# Antibody Fv design against a Bacillus DUF1036 domain-containing protein

Target sequence, possibly a single domain of the protein: MAVFFLNNSGLHVKVAFGHPDDNCGMNGWRVLGWRFVPRFTRVQLWEHSAKNRGFVYYAEVPNTNTNWGGTDTSNYIPSSDFNRCWSETPGPDDRRVGFKFLTSREDDFEIKIE

Starting Fv, heavy (HC) and light (LC) variable domains: VH: DVQLQESGPSLVKPSQTLSLTCSVTGDSVTSGYWSWIRKFPGNRLEYMGYVSFIGDTKYNPSLKSRISITRDTSKNQYYLDLNSVTTEDTATYYCANLGREYWGQGTLVTVSA VL: DIVLTQSPATLSVTPGNSVSLSCRASQSVNDRLHWYQQKSHESPRLLIKAAELLESGIPSRFSGSGSGTDFTLSINSVETEDFGMYFCQQSQSFPATFGGGTKLEIK

A model of the two together, with the target as the first chain:
Amino acid sequence: MAVFFLNNSGLHVKVAFGHPDDNCGMNGWRVLGWRFVPRFTRVQLWEHSAKNRGFVYYAEVPNTNTNWGGTDTSNYIPSSDFNRCWSETPGPDDRRVGFKFLTSREDDFEIKIE
Amino acid sequence: DVQLQESGPSLVKPSQTLSLTCSVTGDSVTSGYWSWIRKFPGNRLEYMGYVSFIGDTKYNPSLKSRISITRDTSKNQYYLDLNSVTTEDTATYYCANLGREYWGQGTLVTVSA
Amino acid sequence: DIVLTQSPATLSVTPGNSVSLSCRASQSVNDRLHWYQQKSHESPRLLIKAAELLESGIPSRFSGSGSGTDFTLSINSVETEDFGMYFCQQSQSFPATFGGGTKLEIK
């Protein structure tokens, strides 16, 4: 039972990932990054069941304008590694990025970029 | 700057539906948790519910199935519908984003025959 | 629901004196307890978040302490602008709940 990220793009990327987390109080979502994912590599992002849950992601090629995300939601996130609740106040140097929202019906879930 | 502004009727008759709009400028309703909170005469505050950054809703059980919160991302607005109101629903209604600490100025809604 | 009990209901103080306001939760809210000030005809204003973190732009005479179930808001050397209602609010468990408030008034 896990959420995986498959980087099938041919480019090295770093990933910001969001998932449900009851430890974040009544508005229970967590966002963390940056997970480096080499080209053509599959990694585990989250070691829990994905069944009937939603997730968000944003991925980019470091130091370029190439990215994978969307307009489903947005948040401010730092350029350095982070792990915090979605609703936390952004830092002064955080930048706004757009996330794509996905849902899973199964215990295992794979996010794929190409 | 972020601003939240409530709009809607100030007077509603018993058994009707109370409908309010929150207009948001300076931030997106697709980012964070967007709530309705009301303050009764006598200074009691009640959290009514939210619509989340992904469109999920959660409602205070005290309102049973009378409440609906929706959003329109193209207008950057979110809405409160409260069905079957009584005089006990007379309150000042606030739209708010508690995680970002934004509050509207509040709008008084009186339920009276 | 988590019940927040504030005491005292009314606190009369001469400007310049220090006061403490109490908020007790019916079950643990960890540090997810926040303090608001509300003056007549205004929206609530956040003072302290996460029990002890002073919100940007709030005077340093305000401070918060506590965790779990017992929380305190302290105002060192009350100023005339501080009079009004004070509410605690928890965000640990849905629905969010507010305390009944403490009215801070001039003695």

## The site

In the starting model, target Met26 lay among HC Tyr47 and LC Ser91, Phe94 and Ala96, with target Asn27 against HC Tyr33. HC Phe53 and Ile54 covered a largely aromatic patch formed by target Trp29, Thr73, Trp86 and Phe101. CDR-H1 made polar contacts with target Thr73, Ser74 and Arg96.

All structures and outcomes here were computed by prediction, and none was confirmed by experiment. Numbering runs sequentially along each chain and follows no antibody scheme. Each mutant was made from, and compared with, the incumbent, meaning the best design up to that point.

## The heavy chain around target Asn27

The first mutant changed HC tyrosine 33 to glycine and HC arginine 100 to tyrosine. Tyr33 had rested on target Asn27 and hydrogen-bonded to its backbone, while Arg100 had bonded to target Asn75 and lain against Pro90. With these edits made, the Fv was predicted to bind worse. It could not be placed reliably on the target, perhaps because it had lost both a packing ring and a long hydrogen-bond donor.

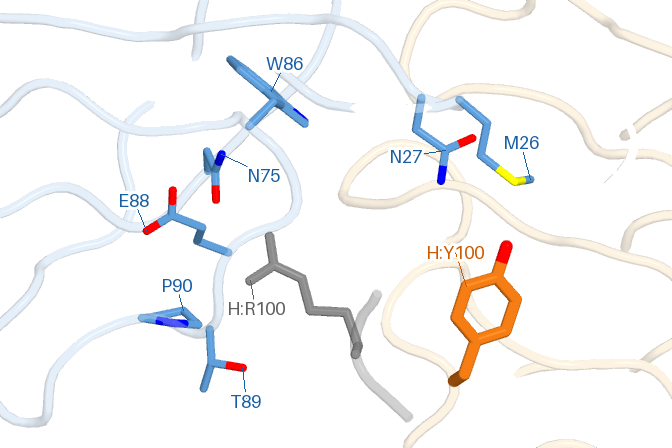
HC arginine 100 to tyrosine, laid onto the incumbent's pose near target Asn75 and Pro90, with the old side chain gray, the new one orange and target residues blue. Each close-up shows one of several predicted models, with close polar atoms joined by dashes; some don't hold up in repeat predictions, and the text doesn't count them.

HC tyrosine 33 to asparagine was paired with HC phenylalanine 53 to leucine, replacing the ring on target Asn27 and the ring on target Trp29, Thr73 and Trp86. The predicted change in binding was a decrease. No dependable pose emerged. The smaller side chains may have covered these surfaces poorly, though their effects could not be separated.

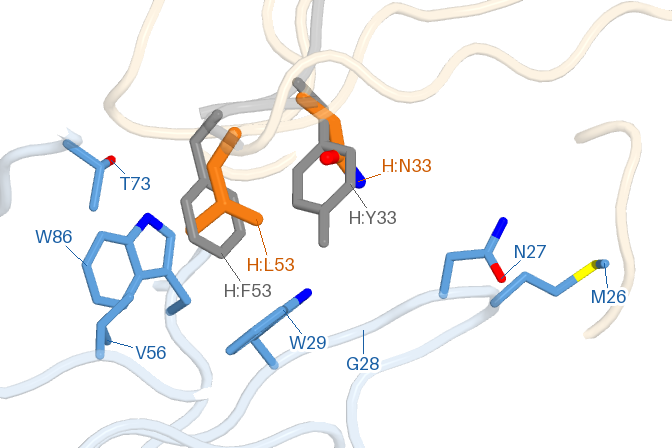
HC tyrosine 33 to asparagine and phenylalanine 53 to leucine, with target Asn27, Trp29, Thr73 and Trp86.

HC aspartate 56 to asparagine altered a CDR-H2 residue that had no consistent contact with the target. The mutant's predicted affinity came out behind the incumbent's. Its placement was uncertain, and the contacts did not explain why removing this charge mattered.

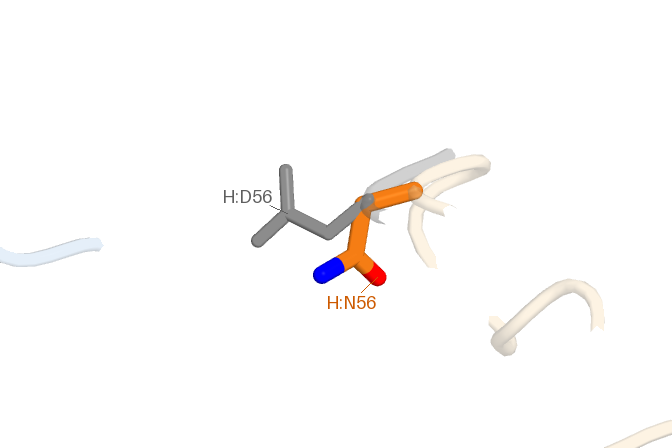
HC aspartate 56 to asparagine, with no target residue near enough to be drawn.

Next came HC tyrosine 33 to phenylalanine with HC tyrosine 50 to asparagine. Tyr33 had both packed against and bonded to target Asn27, whereas Tyr50 had only grazed target Met26 and Asn27. In this mutant the modelled association was far stronger, and it became the incumbent, carrying both edits forward.

HC Phe33 kept the packing without the backbone hydrogen bond, and HC Asn50 formed its own hydrogen bond to target Asn27. Elsewhere, HC Ser31 lost its bond to the backbone of target Ser74. Target Asn27 may have been better served by a plain ring plus a short amide partner than by the tyrosines, but neither edit could be credited alone.

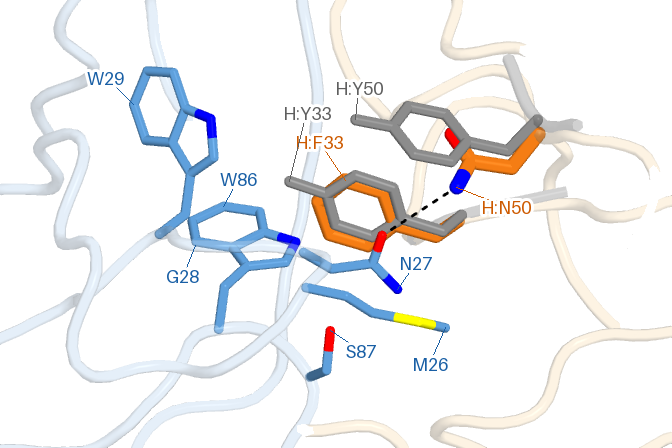
HC tyrosine 33 to phenylalanine and tyrosine 50 to asparagine, with target Met26, Asn27 and Trp86.

## The Met26 pocket, the aromatic patch and their rim

HC aspartate 27 to tryptophan was combined with HC lysine 58 to tyrosine. In the incumbent, Asp27 had only brushed target Arg96, its salt-bridge partner at the start, and Lys58 had hydrogen-bonded to the backbone of target Met26. The mutant was expected to bind far less strongly. Its contacts could not be assigned with confidence. Bulky rings plausibly made poor substitutes for charged groups facing an arginine and a stretch of backbone.

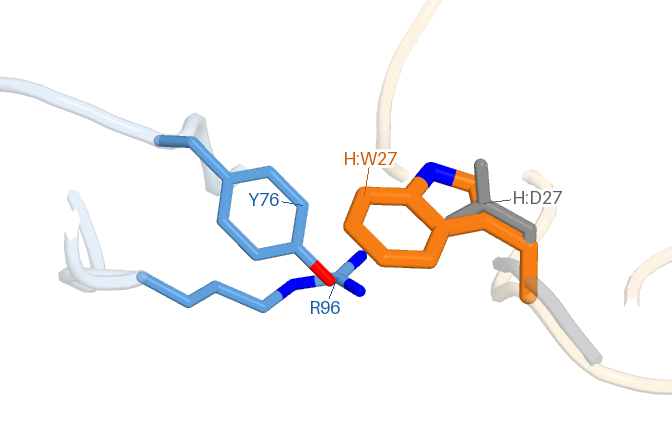
HC aspartate 27 to tryptophan, overlaid on the incumbent's pose beside target Tyr76 and Arg96.

HC phenylalanine 33 to asparagine and LC alanine 96 to valine changed residues that had packed against target Asn27 and Met26, respectively. Together they pushed predicted binding sharply downward. No reliable complex was obtained. Loss of the ring, crowding of the methionine by a branched side chain, or both could have been responsible.

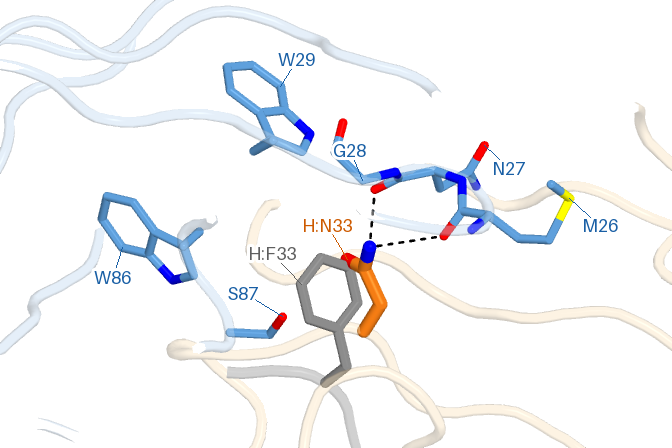
HC phenylalanine 33 to asparagine, with target Met26, Asn27, Trp29 and Trp86.

Another mutant joined HC aspartate 27 to tryptophan with HC phenylalanine 53 to tyrosine. Asp27 had lain at the edge of target Arg96, and Phe53 on target Trp29, Thr73 and Trp86. With both edits in place, the Fv was predicted to bind far worse. The pose was unresolved. A hydroxyl may be costly to bury among tryptophans, but HC Trp27 had already featured in a large loss, so the tyrosine's share was unclear.

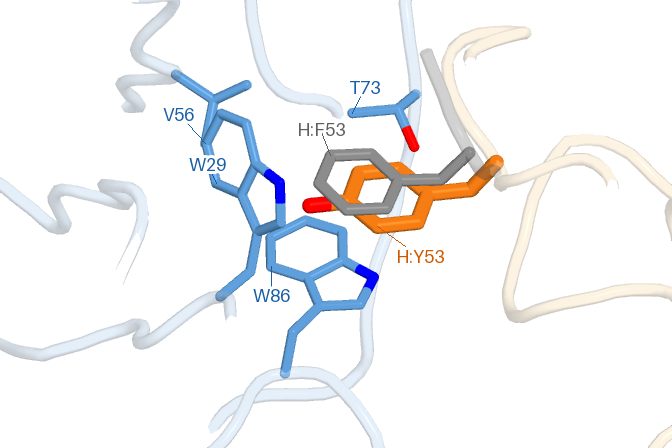
HC phenylalanine 53 to tyrosine, superposed on the incumbent's pose among target Trp29, Val56, Thr73 and Trp86.

HC serine 31 to glycine came with LC serine 93 to proline. Both serines had made only light contact, the former with target Thr73 and Ser74 and the latter with target Met26. The computed change in binding was a large decrease. There was no trustworthy pose to inspect, but glycine loosens a backbone and proline restricts it, so altered loop shapes were a possible cause.

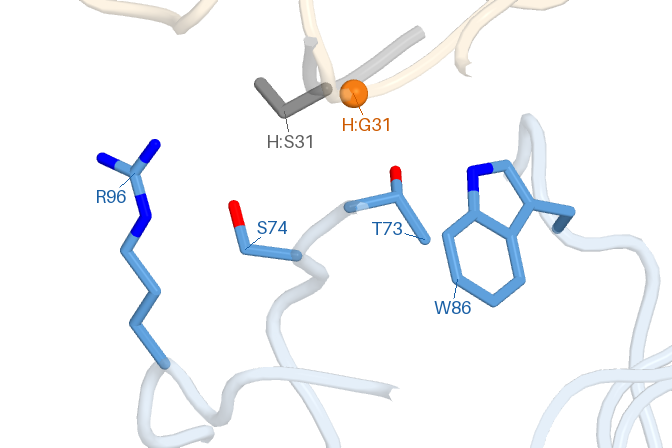
HC serine 31 to glycine, with target Thr73, Ser74, Trp86 and Arg96.

HC serine 28 to aspartate and HC phenylalanine 53 to aspartate replaced a residue that had skimmed target Arg96 and the ring on the aromatic patch. Predicted affinity fell far behind that of the incumbent. The Fv found no convincing position. A carboxylate against the target's tryptophans was the likelier problem, since it would shed water and offer little packing in return, although that edit was not tested alone.

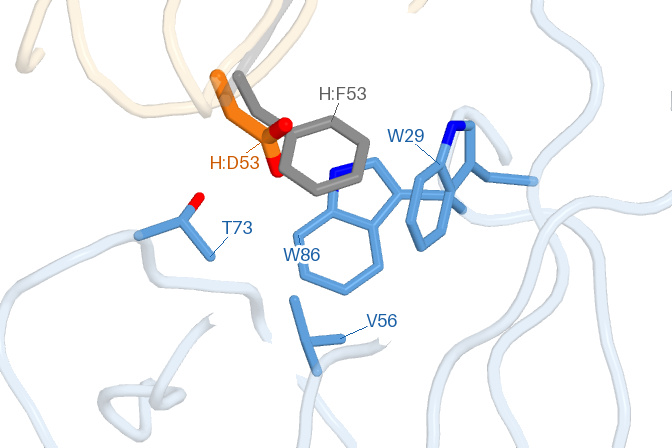
HC phenylalanine 53 to aspartate, laid onto the incumbent's pose with target Trp29, Thr73 and Trp86.

In CDR-L3, LC glutamine 92 to phenylalanine accompanied LC alanine 96 to tryptophan. Gln92 had shared a backbone-to-backbone hydrogen bond with target Met26, and Ala96 had packed against the same residue. The modelled association was far weaker than in the incumbent. No pose could be trusted, but a tryptophan may well have taken up space that the methionine needed.

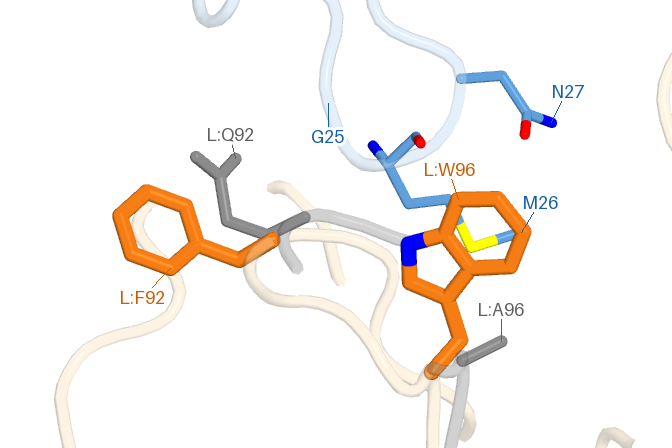
LC glutamine 92 to phenylalanine and alanine 96 to tryptophan, overlaid on the incumbent's pose at target Gly25, Met26 and Asn27.

## The heavy chain along target Thr73 to Asn75

HC threonine 30 to histidine was made with HC arginine 100 to aspartate. The backbone of Thr30 had bonded to target Thr73. Arg100 had bonded to target Asn75 and the Glu88 backbone while resting on Pro90. This mutant was predicted to bind much less strongly. Its geometry remained uncertain. A short, negative side chain probably could not replace the arginine's bonds and may have been repelled by target Glu88, though the histidine could also have contributed.

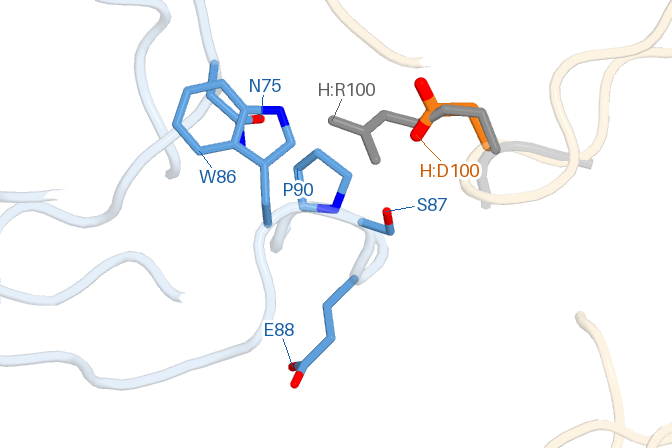
HC arginine 100 to aspartate, superposed on the incumbent's pose near target Asn75, Glu88 and Pro90.

HC serine 31 to asparagine was tried alone, at a position that had scarcely reached target Thr73 and Ser74. The edit pushed predicted binding upward, and it was kept in the new incumbent.

HC Asn31 hydrogen-bonded to target Thr73 and Ser74, including the Ser74 backbone. Farther away, LC Lys49 recovered the bond to target Thr89 seen in the starting design. Asparagine reaches farther than serine, and its amide has separate donor and acceptor groups, which likely suited these neighbouring hydroxyls.

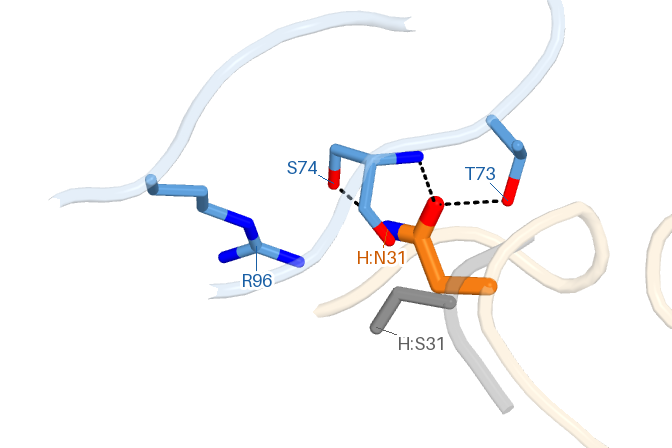
HC serine 31 to asparagine, with target Thr73, Ser74 and Arg96.

HC arginine 100 to histidine changed a residue that, in this incumbent, had only grazed target Asn75. With the edit made, the Fv was predicted to bind worse. The histidine held no lasting contact with the target. Arginine's reach or charge may have helped more than its faint contact suggested.

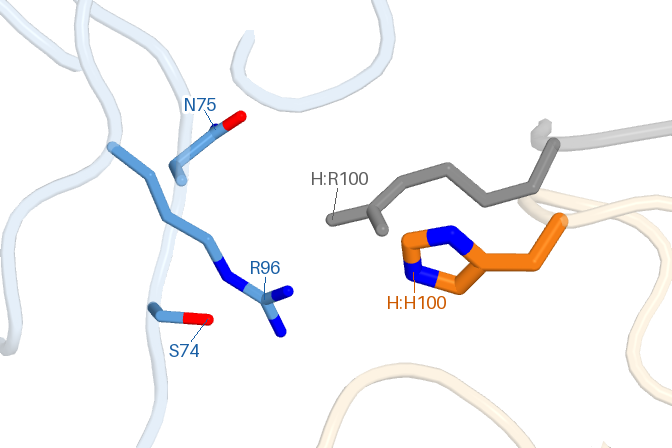
HC arginine 100 to histidine, with target Ser74, Asn75 and Arg96.

HC glycine 32 to alanine and HC phenylalanine 33 to valine altered neighbours in CDR-H1. Gly32 had lightly touched target Thr73, and Phe33 had lain on target Asn27. The predicted change in binding was a steep decrease. No clear binding mode was found. The loss matched those of the other mutants lacking a ring at HC position 33, although the added methyl at position 32 might also have strained the loop.

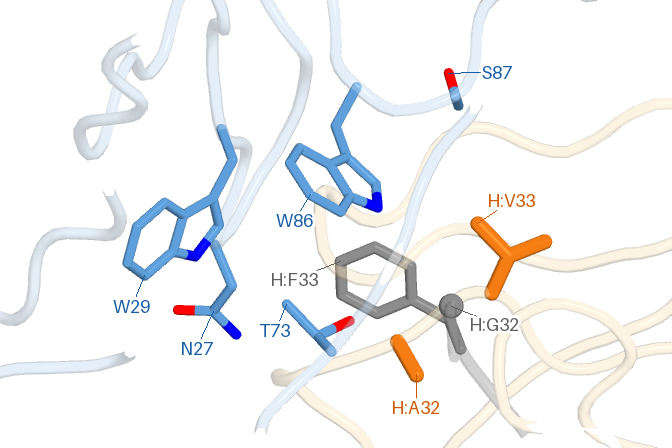
HC glycine 32 to alanine and phenylalanine 33 to valine, with target Asn27, Trp29, Thr73 and Trp86.

## The light-chain loops and their heavy-chain partners

HC phenylalanine 53 to valine was paired with LC glutamine 92 to aspartate. Phe53 had covered target Trp29, Thr73 and Trp86, and Gln92 had bonded to target Met26 through their backbones. Set against the incumbent, computed affinity came out far behind. The complex could not be modelled confidently. Valine, though hydrophobic, may have been too short to span the patch, and the new LC charge was another possible cause.

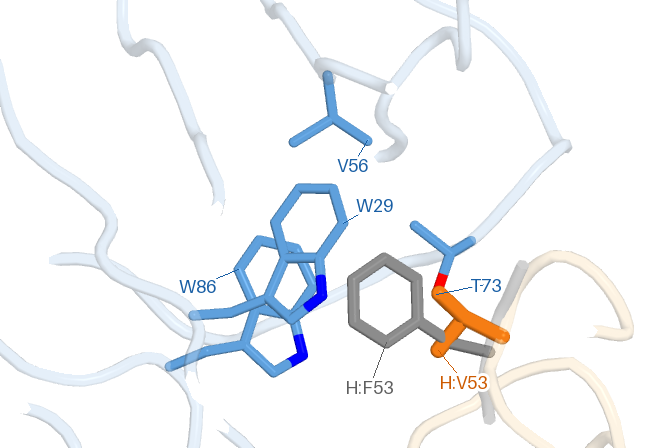
HC phenylalanine 53 to valine, laid onto the incumbent's pose with target Trp29, Val56, Thr73 and Trp86.

LC glutamate 52 to serine removed a charge from a CDR-L2 position with no regular partner on the target. The modelled association was about as strong as before, and the incumbent stayed. The serine made no consistent contact either, which probably explained the lack of effect.

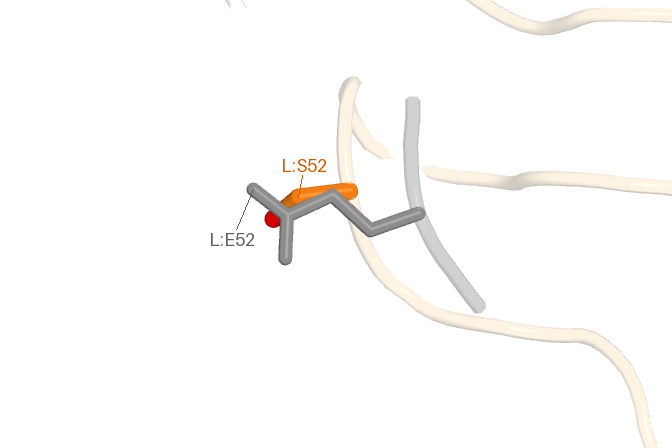
LC glutamate 52 to serine, with no target residue close enough to show.

LC serine 91 to isoleucine was combined with LC glutamine 92 to phenylalanine. Both old residues had made backbone hydrogen bonds to the backbone of target Met26, and Ser91 had also packed against it. The mutant was expected to bind about as strongly as the incumbent and was not carried forward.

LC Ile91 merely brushed target Met26, and LC Phe92 skimmed target Gly25 and Met26. LC Arg32 lost its bond to the target Asn23 backbone and its packing against Cys24, and HC Asn31 lost its bond to target Thr73. In exchange, HC Phe33 reached target Trp86, and the HC Gly99 backbone bonded to target Thr89. These shifts apparently balanced out. The tolerance of LC Phe92 here also pointed to LC Trp96 as the likelier cause of loss in their earlier pairing.

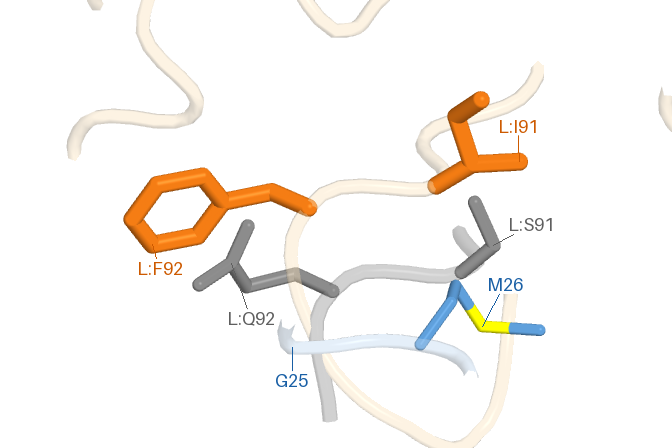
LC serine 91 to isoleucine and glutamine 92 to phenylalanine, with target Gly25 and Met26.

HC leucine 98 to glutamate came with LC alanine 96 to glycine. Leu98, in CDR-H3, had made no stable contact with the target, while Ala96 had packed against target Met26. The pair pushed predicted binding upward, and the mutant became the incumbent.

HC Glu98 hydrogen-bonded to and lay against target Ser87, whereas LC Gly96 hardly met target Met26. A carboxylate is a good acceptor for a serine hydroxyl, making this new contact a plausible source of the gain. Extra room or flexibility from the glycine could not be excluded.

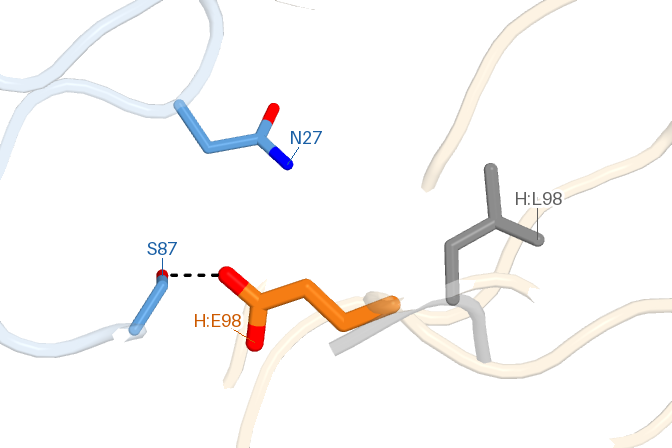
HC leucine 98 to glutamate, with target Asn27 and Ser87.

## The whole interface

That mutant was the best design overall: VH: DVQLQESGPSLVKPSQTLSLTCSVTGDSVTNGFWSWIRKFPGNRLEYMGNVSFIGDTKYNPSLKSRISITRDTSKNQYYLDLNSVTTEDTATYYCANEGREYWGQGTLVTVSA VL: DIVLTQSPATLSVTPGNSVSLSCRASQSVNDRLHWYQQKSHESPRLLIKAAELLESGIPSRFSGSGSGTDFTLSINSVETEDFGMYFCQQSQSFPGTFGGGTKLEIK

It carried HC serine 31 to asparagine, tyrosine 33 to phenylalanine, tyrosine 50 to asparagine and leucine 98 to glutamate, plus LC alanine 96 to glycine. It was predicted to bind far better than the starting Fv, with moderate confidence in the modelled interface.

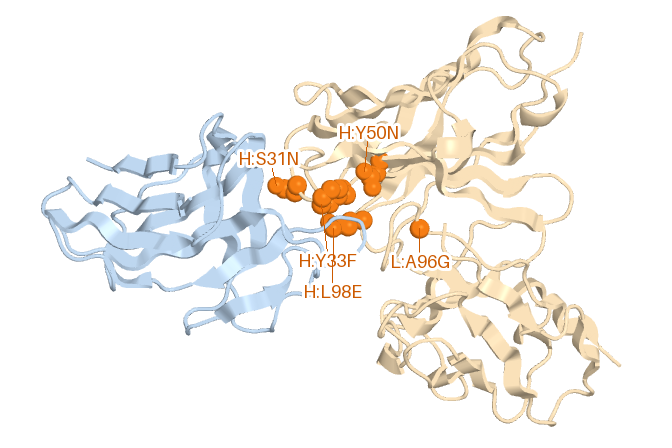
The whole final complex, with the target pale blue, the Fv pale orange and side chains that differ from the start as orange spheres.

The predictions favored aromatic packing surrounded by polar side chains long enough to reach their partners. Phenylalanine suited HC position 33, against target Asn27, and HC position 53, which shared the aromatic patch with HC Ile54. The favored polar residues were HC Asn31 for target Thr73 and Ser74, HC Asn50 for target Asn27, and HC Glu98 for target Ser87. Of these gains, only that of Asn31 was isolated. Target Met26 stayed packed among HC Tyr47, LC Ser91 and LC Phe94, its backbone held by HC Lys58 and the backbones of LC Ser91 and Gln92, with a small residue at LC position 96.

At the rim, the predictions favored keeping HC Asp27 opposite target Arg96, along with HC Arg100 and Asp56, where single edits lowered computed binding despite little direct contact. On the evidence of paired edits, they argued against removing the ring at HC position 33, placing smaller or more polar residues at HC position 53, adding bulk at HC position 27 or LC position 96, and combining glycine at HC position 31 with proline at LC position 93.